A phenylalanine juts from a helix of dephospho-CoA kinase from Chlorobium chlorochromatii, and a three-helix minibinder of 65 residues is modelled against it and the surrounding surface. Every structure here is computed, and whether a design ranks better or worse reflects a prediction about its interface, with no affinity measured.

The target sequence is: MESKLPLLVGVTGGLGSGKSMVCRYLASMGCALFEADVVAKELQVRDSKVIEGITALFGKEVYSYNPKGELQLNRKDIAQVVFSNQEKLGALNRLIHPRVAVAFQQACDNAARSNVAILVKEAAILFESGAHAGLDVVVVVQAATELRVERAVQKGLGTREEILRRLAVQWAPEKLAALADVVIDNNGTPEALYEKTKQLYEQLLQQAMLRR

The binder starts as: MSEAEAAVSFLVELMFSNFQDNGDIDEFLKYYRQVKKLFPDDENSSPLKALDEMYENIEKYKKKQ

Predicted complex (target, then binder):
Amino acid sequence: MESKLPLLVGVTGGLGSGKSMVCRYLASMGCALFEADVVAKELQVRDSKVIEGITALFGKEVYSYNPKGELQLNRKDIAQVVFSNQEKLGALNRLIHPRVAVAFQQACDNAARSNVAILVKEAAILFESGAHAGLDVVVVVQAATELRVERAVQKGLGTREEILRRLAVQWAPEKLAALADVVIDNNGTPEALYEKTKQLYEQLLQQAMLRR
Amino acid sequence: MSEAEAAVSFLVELMFSNFQDNGDIDEFLKYYRQVKKLFPDDENSSPLKALDEMYENIEKYKKKQ
Repeated sequence: MESKLPLLVGVTGGLGSGKSMVCRYLASMGCALFEADVVAKELQVRDSKVIEGITALFGKEVYSYNPKGELQLNRKDIAQVVFSNQEKLGALNRLIHPRVAVAFQQACDNAARSNVAILVKEAAILFESGAHAGLDVVVVVQAATELRVERAVQKGLGTREEILRRLAVQWAPEKLAALADVVIDNNGTPEALYEKTKQLYEQLLQQAMLRR
Repeated sequence: MSEAEAAVSFLVELMFSNFQDNGDIDEFLKYYRQVKKLFPDDENSSPLKALDEMYENIEKYKKKQ
């Protein structure tokens, strides 16, 4: 029983673009999904070695429990320390970065063992962080700014002004589109996005099979 | 990717995540200045260029307000 490495596909997009919907559609069609931002945050509050390391570096008071009893990390306190202490910055990076890399490699290995042809890496900032390195295909999901704002407000993510402020930090959609291998416009209905995602999936699957 | 580039990439992700949580422009700008002080010899590195662009975008946003 020979396993083939999956095609590695990155999916990114700005707040309100619909990148998560594209990823859910791809998963429903048979892709494996690696939610990079979620994995990184989960390690910080669920991985015992990471929790021990952070406690040793910053003290146990950076951790607390929310009203639901879930462990939380005070990332603001950590940021204040690491932006002025290169030794602790290096130690924190060496604690987290290899574990995220191991988690991604495990996702690749699991996809290969299960004969899944495509592994999707979802991240909010893929090009900006350099996380696109080593991926076979990068997909940018984009939408008109006003639609992105409306969608984010309707989801309760903030006021129009708060949403516009969060959008401002990201690279311009034009720059992301120029760097991408594939661009999906999400200016229409969820059904239209599904059809575009289905066409994307068929192209990715063909590419995955041709290199085999 | 050098150790310095990896450290800056980590800081970019941290700054972005914090900014998405709170939208605090003054905090973002403060950390941007600190990163520039920590890595003065890496001005042309890919992660620092990415951060410089995020900074410029926030400055443009402020001017429109």

That phenylalanine is the target's F83, which meets binder helices 1 and 2. The site also takes in the target's L89 to I96, A124 to S129, and a stretch around R165, V169 and W171. Each mutant is made from the running best, initially the starting design, and its mutation is carried forward only if it ranks better.

What does E27Y do on binder helix 2, where the glutamate just grazes the target's K76? The mutant ranks far worse, and it cannot be placed on the target with confidence. Losing a negative charge near the lysine may matter, although so faint a contact hardly explains so large a drop.

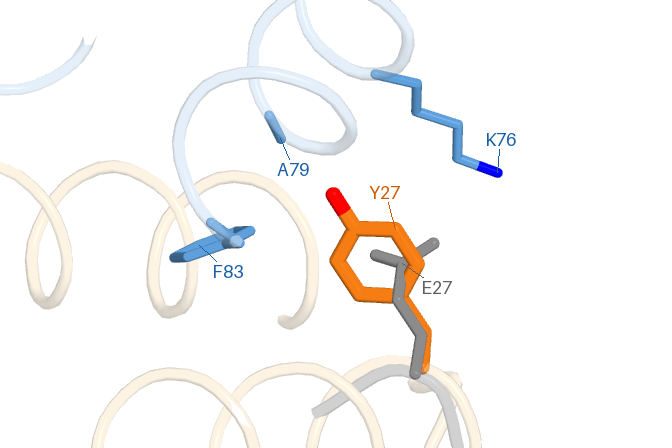
E27Y, with the old side chain gray, the new one orange, and target residues K76, A79 and F83 blue. Dashes in these pictures mark polar contacts in a single prediction; the description keeps to bonds found in a majority of the models.

F16 on binder helix 1 rests against the target's A124, I125, V169 and Q170, so how does F16S fare? It ranks far worse than the running best. No reliable arrangement of the complex emerges, probably because a small, polar serine leaves empty the largely nonpolar space that the ring fills.

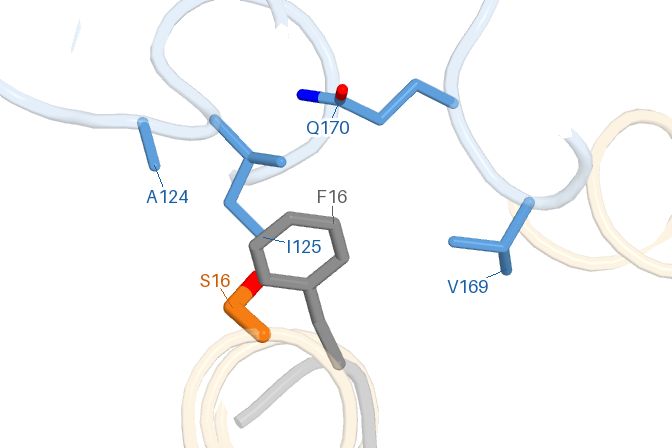
F16S, laid onto the earlier design's pose, with target residues A124, I125, V169 and Q170.

What follows from L14V, which shortens a helix 1 leucine lying against the target's A79? The ranking is about the same, so L14 stays. Valine meets the target's F83 instead, while contacts elsewhere with the target's A124, I125 and R166 are trimmed. One nonpolar contact may simply stand in for another.

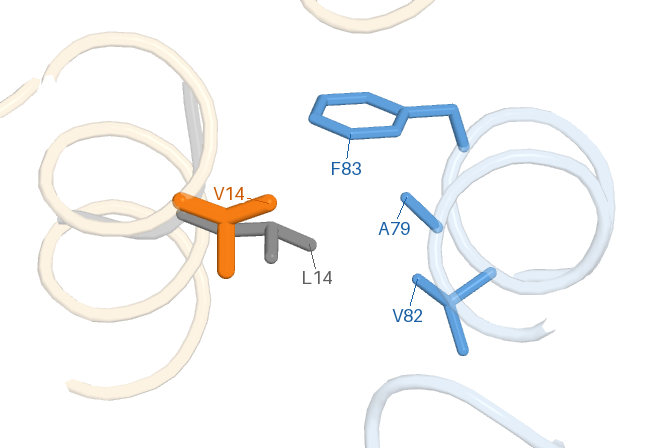
L14V beside target residues A79, V82 and F83.

The binder's F10, also on helix 1, sits among the target's L89, L92, N93 and I96. Where does F10E rank? Worse than the running best. Glutamate keeps only a glancing contact with the target's N93, and the binder's M54 parts from the target's I125. A charged group is presumably a poor cover for a patch made mostly of leucine and isoleucine.

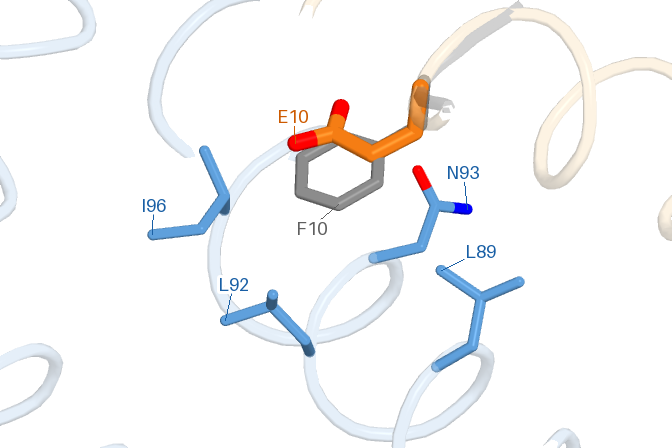
F10E with target residues L89, L92, N93 and I96.

How about F16M, which puts a flexible, nonpolar chain where the ring meets the target's A124, I125, V169 and Q170? This mutant ranks worse. Methionine keeps the target's I125 and reaches E128 but gives up the other partners. Despite some gains elsewhere, the binder's Q20 also loses a backbone hydrogen bond to the target's R166. Together with the serine result, this suggests that nonpolar bulk helps and that the broad ring fits best.

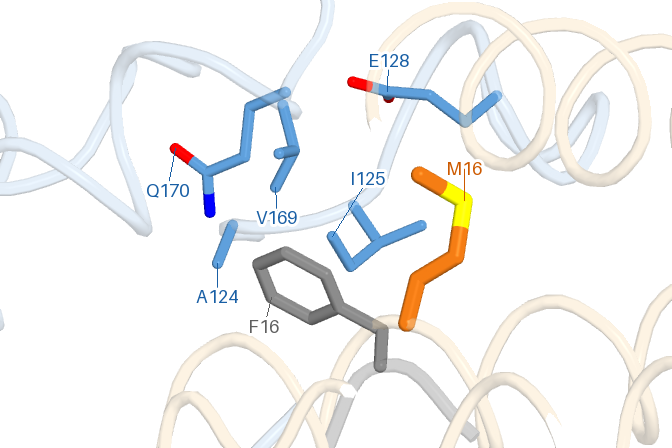
F16M among target residues A124, I125, E128, V169 and Q170.

On binder helix 2, L38 leans on the target's F83 and Q86 and makes a backbone hydrogen bond to the latter. What is the effect of L38S? The ranking hardly moves, and the mutation is not kept. Serine lets go of F83 but retains the contact and the bond with Q86. A backbone bond needs no particular side chain, which may account for the tolerance.

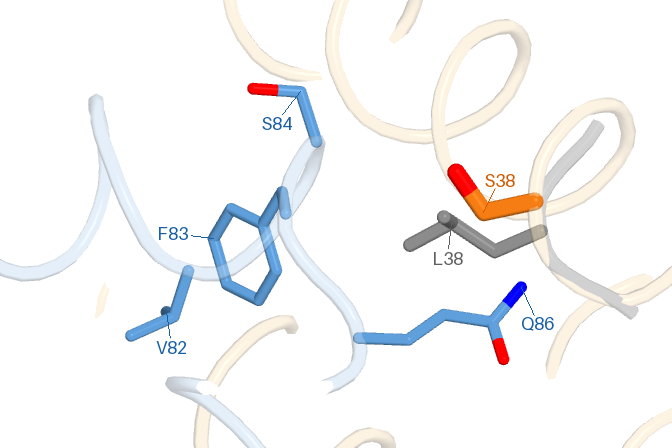
L38S near target residues V82, F83, S84 and Q86.

What happens with M54V on binder helix 3, where methionine spans the target's I125, E128 and V169? The result ranks far worse. Valine reaches only V169, and the binder's F16 slips from the target's A124 and Q170. A short, branched side chain probably cannot cover this area, and the methionine may also help to seat F16.

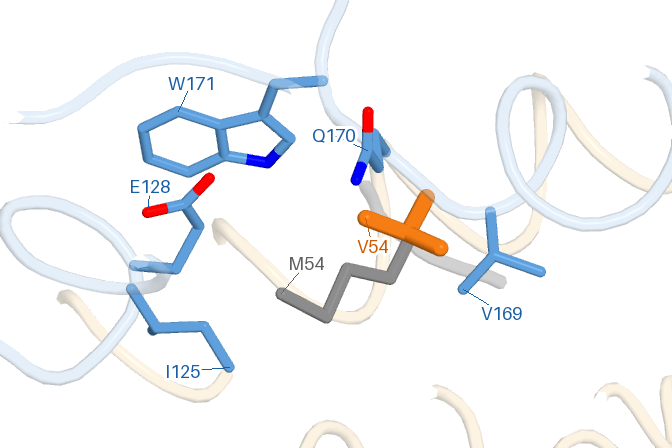
M54V with target residues I125, E128, V169, Q170 and W171.

And L38E, which puts a charge in place of the binder leucine touching the target's F83 and Q86? It comes out roughly level with the running best, so leucine remains. Glutamate only skims the target's F83, S84 and Q86, while the binder's neighboring F39 picks up Q86. Position 38 looks like an edge site where a polar side chain can turn toward water.

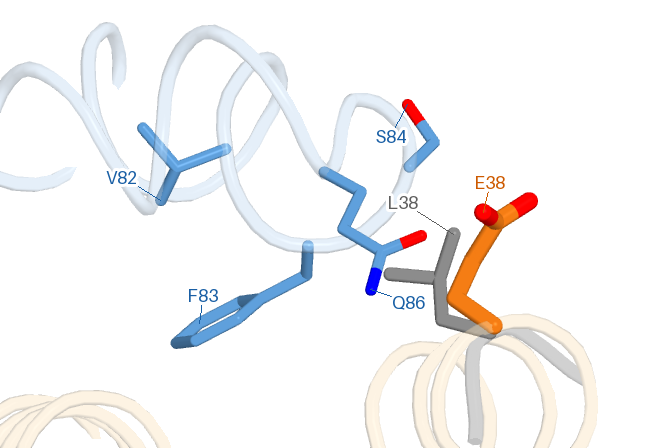
L38E alongside target residues V82, F83, S84 and Q86.

L11 on binder helix 1 nestles against the target's F83 and L89. How does L11E compare? It ranks far worse, and the prediction settles on no trustworthy complex. The likely cost is burying a carboxylate against nonpolar side chains, which offer nothing to replace the water it must shed.

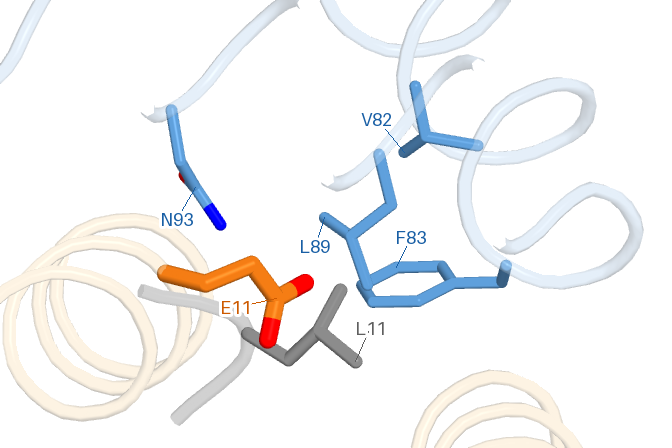
L11E with target residues V82, F83, L89 and N93.

The binder's A50, on helix 3, touches the target's E128 and W171 and makes a backbone hydrogen bond to the tryptophan. What comes of A50S? This mutant ranks better and becomes the running best. Serine still touches both residues, and a hydrogen bond to the E128 backbone replaces the one to W171. Elsewhere, among other shifts, the binder's E13 gains a hydrogen bond to the target's S129, and the binder's E3 loses its salt bridge with the target's R94. A hydroxyl that finds a partner while adding little bulk plausibly explains the gain.

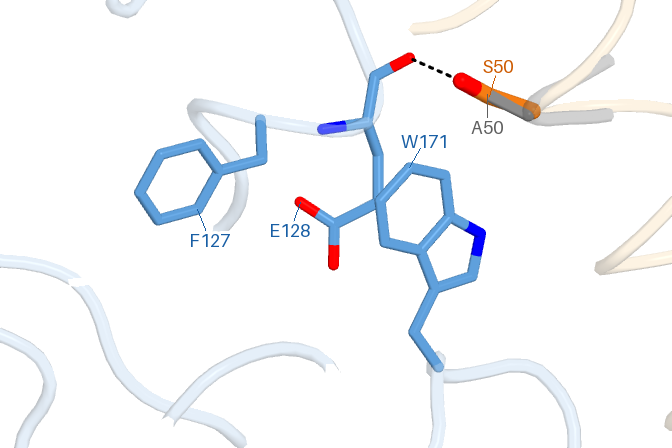
A50S beside target residues F127, E128 and W171.

With S50 in place, the binder's L14 lies against the target's F83. Where does L14I land? It ranks worse. Isoleucine still touches F83, but the binder's F10 loses the target's I96, and the binder's E13 loses its hydrogen bond to the target's S129. Branching close to the backbone might nudge helix 1, yet the similarly branched valine is neutral in the starting design, so the cause is uncertain.

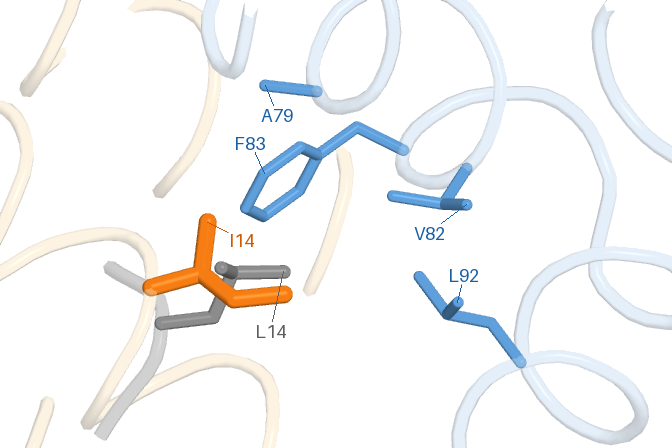
L14I with target residues A79, V82, F83 and L92.

What does Y31L do on binder helix 2, where tyrosine covers the target's A79, Q80 and F83? The design ranks worse with leucine, which holds A79 and F83 but falls short of Q80. The binder's D21 also loses a backbone hydrogen bond to the target's R166. The longer, flatter tyrosine seems better suited to lying along this target helix.

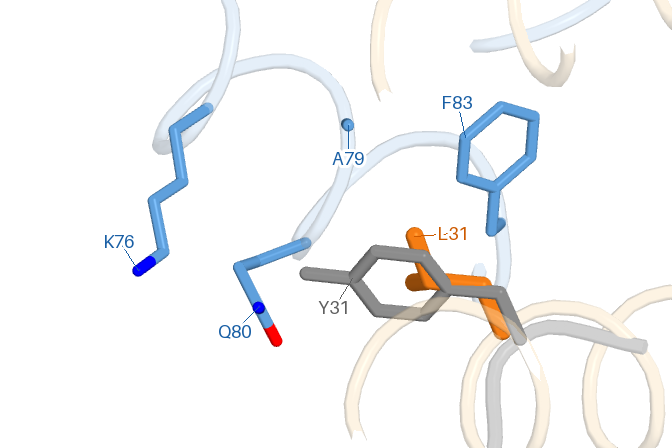
Y31L near target residues K76, A79, Q80 and F83.

Y61 on binder helix 3 rests on the target's L164, R165 and A168. How does Y61H turn out? It ranks worse, although histidine keeps the same partners. The contacts therefore offer no explanation, though a smaller, more polar ring may cover them less completely.

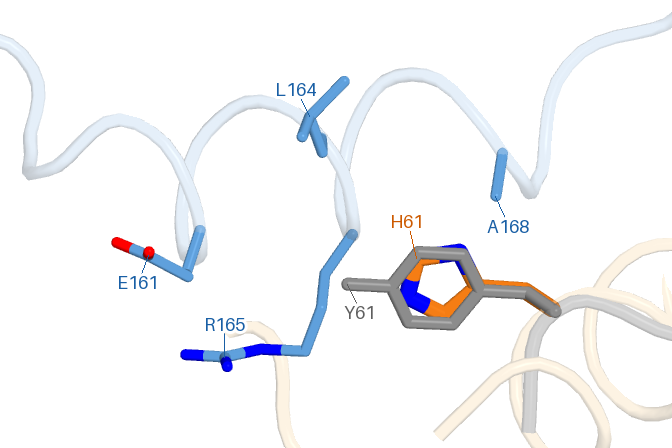
Y61H with target residues E161, L164, R165 and A168.

What about E27R, which reverses the charge of the binder glutamate brushing the target's K76? The mutant ranks far worse. Arginine presses against K76, bringing positive charges close together, while contacts elsewhere are both gained and lost. Repulsion is a reasonable inference, and the loss of the negative charge is something this mutant shares with the tyrosine one.

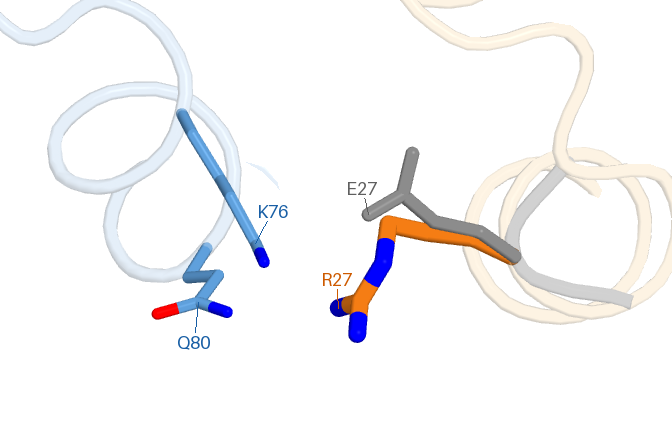
E27R beside target residues K76 and Q80.

At the end of binder helix 1, N22 makes only slight contact with the target's R166. How is N22E ranked? Far worse than the running best. Glutamate stays at the fringe of R166 and forms no salt bridge with it. The binder's G23 loses a backbone hydrogen bond to the target's R165, and the binder's Y61 leaves the target's L164. Asparagine often suits the turn out of a helix, so the mutation may distort the adjoining loop, at a cost that new salt bridges elsewhere do not repay.

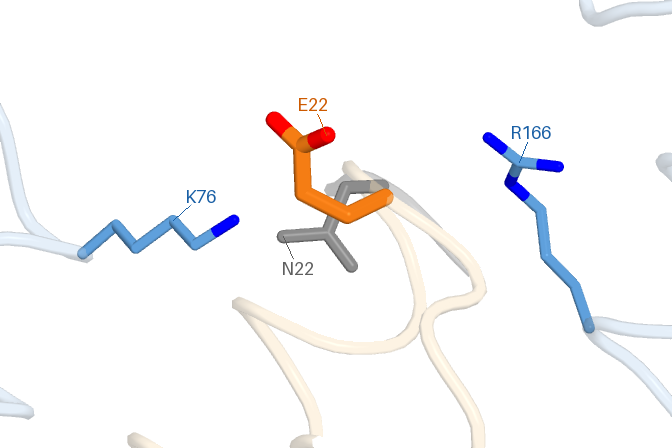
N22E with target residues K76 and R166.

How does E27Y behave in the design carrying S50, where the binder's glutamate is still in faint contact with the target's K76? It ranks far worse here too, again without a dependable placement. Every replacement tried at this position removes the acid and adds bulk, so either change could be responsible.

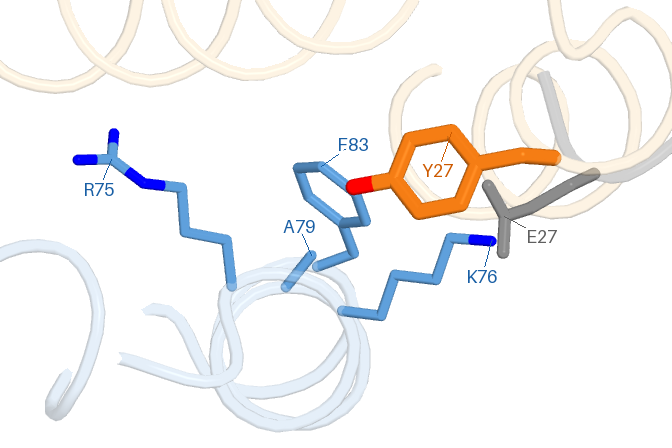
E27Y among target residues R75, K76, A79 and F83.

What results from L11A, which trims the helix 1 leucine touching the target's F83 and L89 to a methyl group? The mutant ranks better and takes over as the running best. Alanine keeps both partners. The binder's Q34 regains the target's F83, while the binder's V12 contact and E13 hydrogen bond with the target's S129 disappear. These contacts do not clearly explain the gain, but the contrast with glutamate suggests a snug, nonpolar spot where a smaller side chain eases crowding.

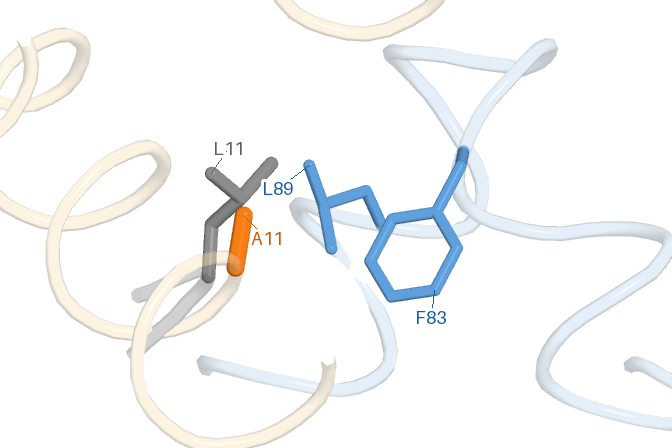
L11A with target residues F83 and L89.

The best design overall carries A50S and L11A. It ranks far better than the starting design, and its interface is predicted with confidence.

Its sequence is: MSEAEAAVSFAVELMFSNFQDNGDIDEFLKYYRQVKKLFPDDENSSPLKSLDEMYENIEKYKKKQ

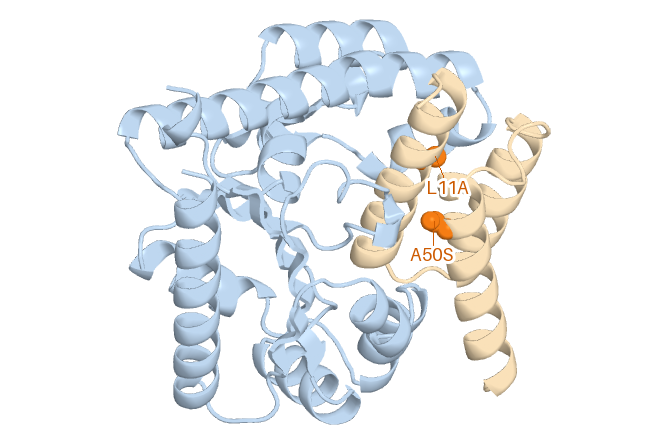
The whole final complex, with the target pale blue, the binder pale orange, and side chains that differ from the start as orange spheres.

Against this target, the predictions favor well-fitted nonpolar cover in two regions. Around the target's F83 and L89, they prefer aromatic rings at binder positions 10 and 31, a small alanine at 11, and leucine over isoleucine at 14. Around the target's I125 and V169, they prefer phenylalanine at binder position 16 and the long reach of methionine at 54. Nearby, they favor a serine at binder position 50 that can hydrogen bond to the backbone of the target's E128, and a tyrosine at 61 lying over the target's L164, R165 and A168.

The predictions also favor keeping the binder's E27 near the target's K76 and the binder's N22 at the end of helix 1, however faint their contacts look, whereas binder position 38 accepts serine or glutamate. They disfavor acidic side chains at binder positions 10, 11 and 22, smaller ones at 16, 31, 54 and 61, and a bulky aromatic or positively charged residue facing the target's K76.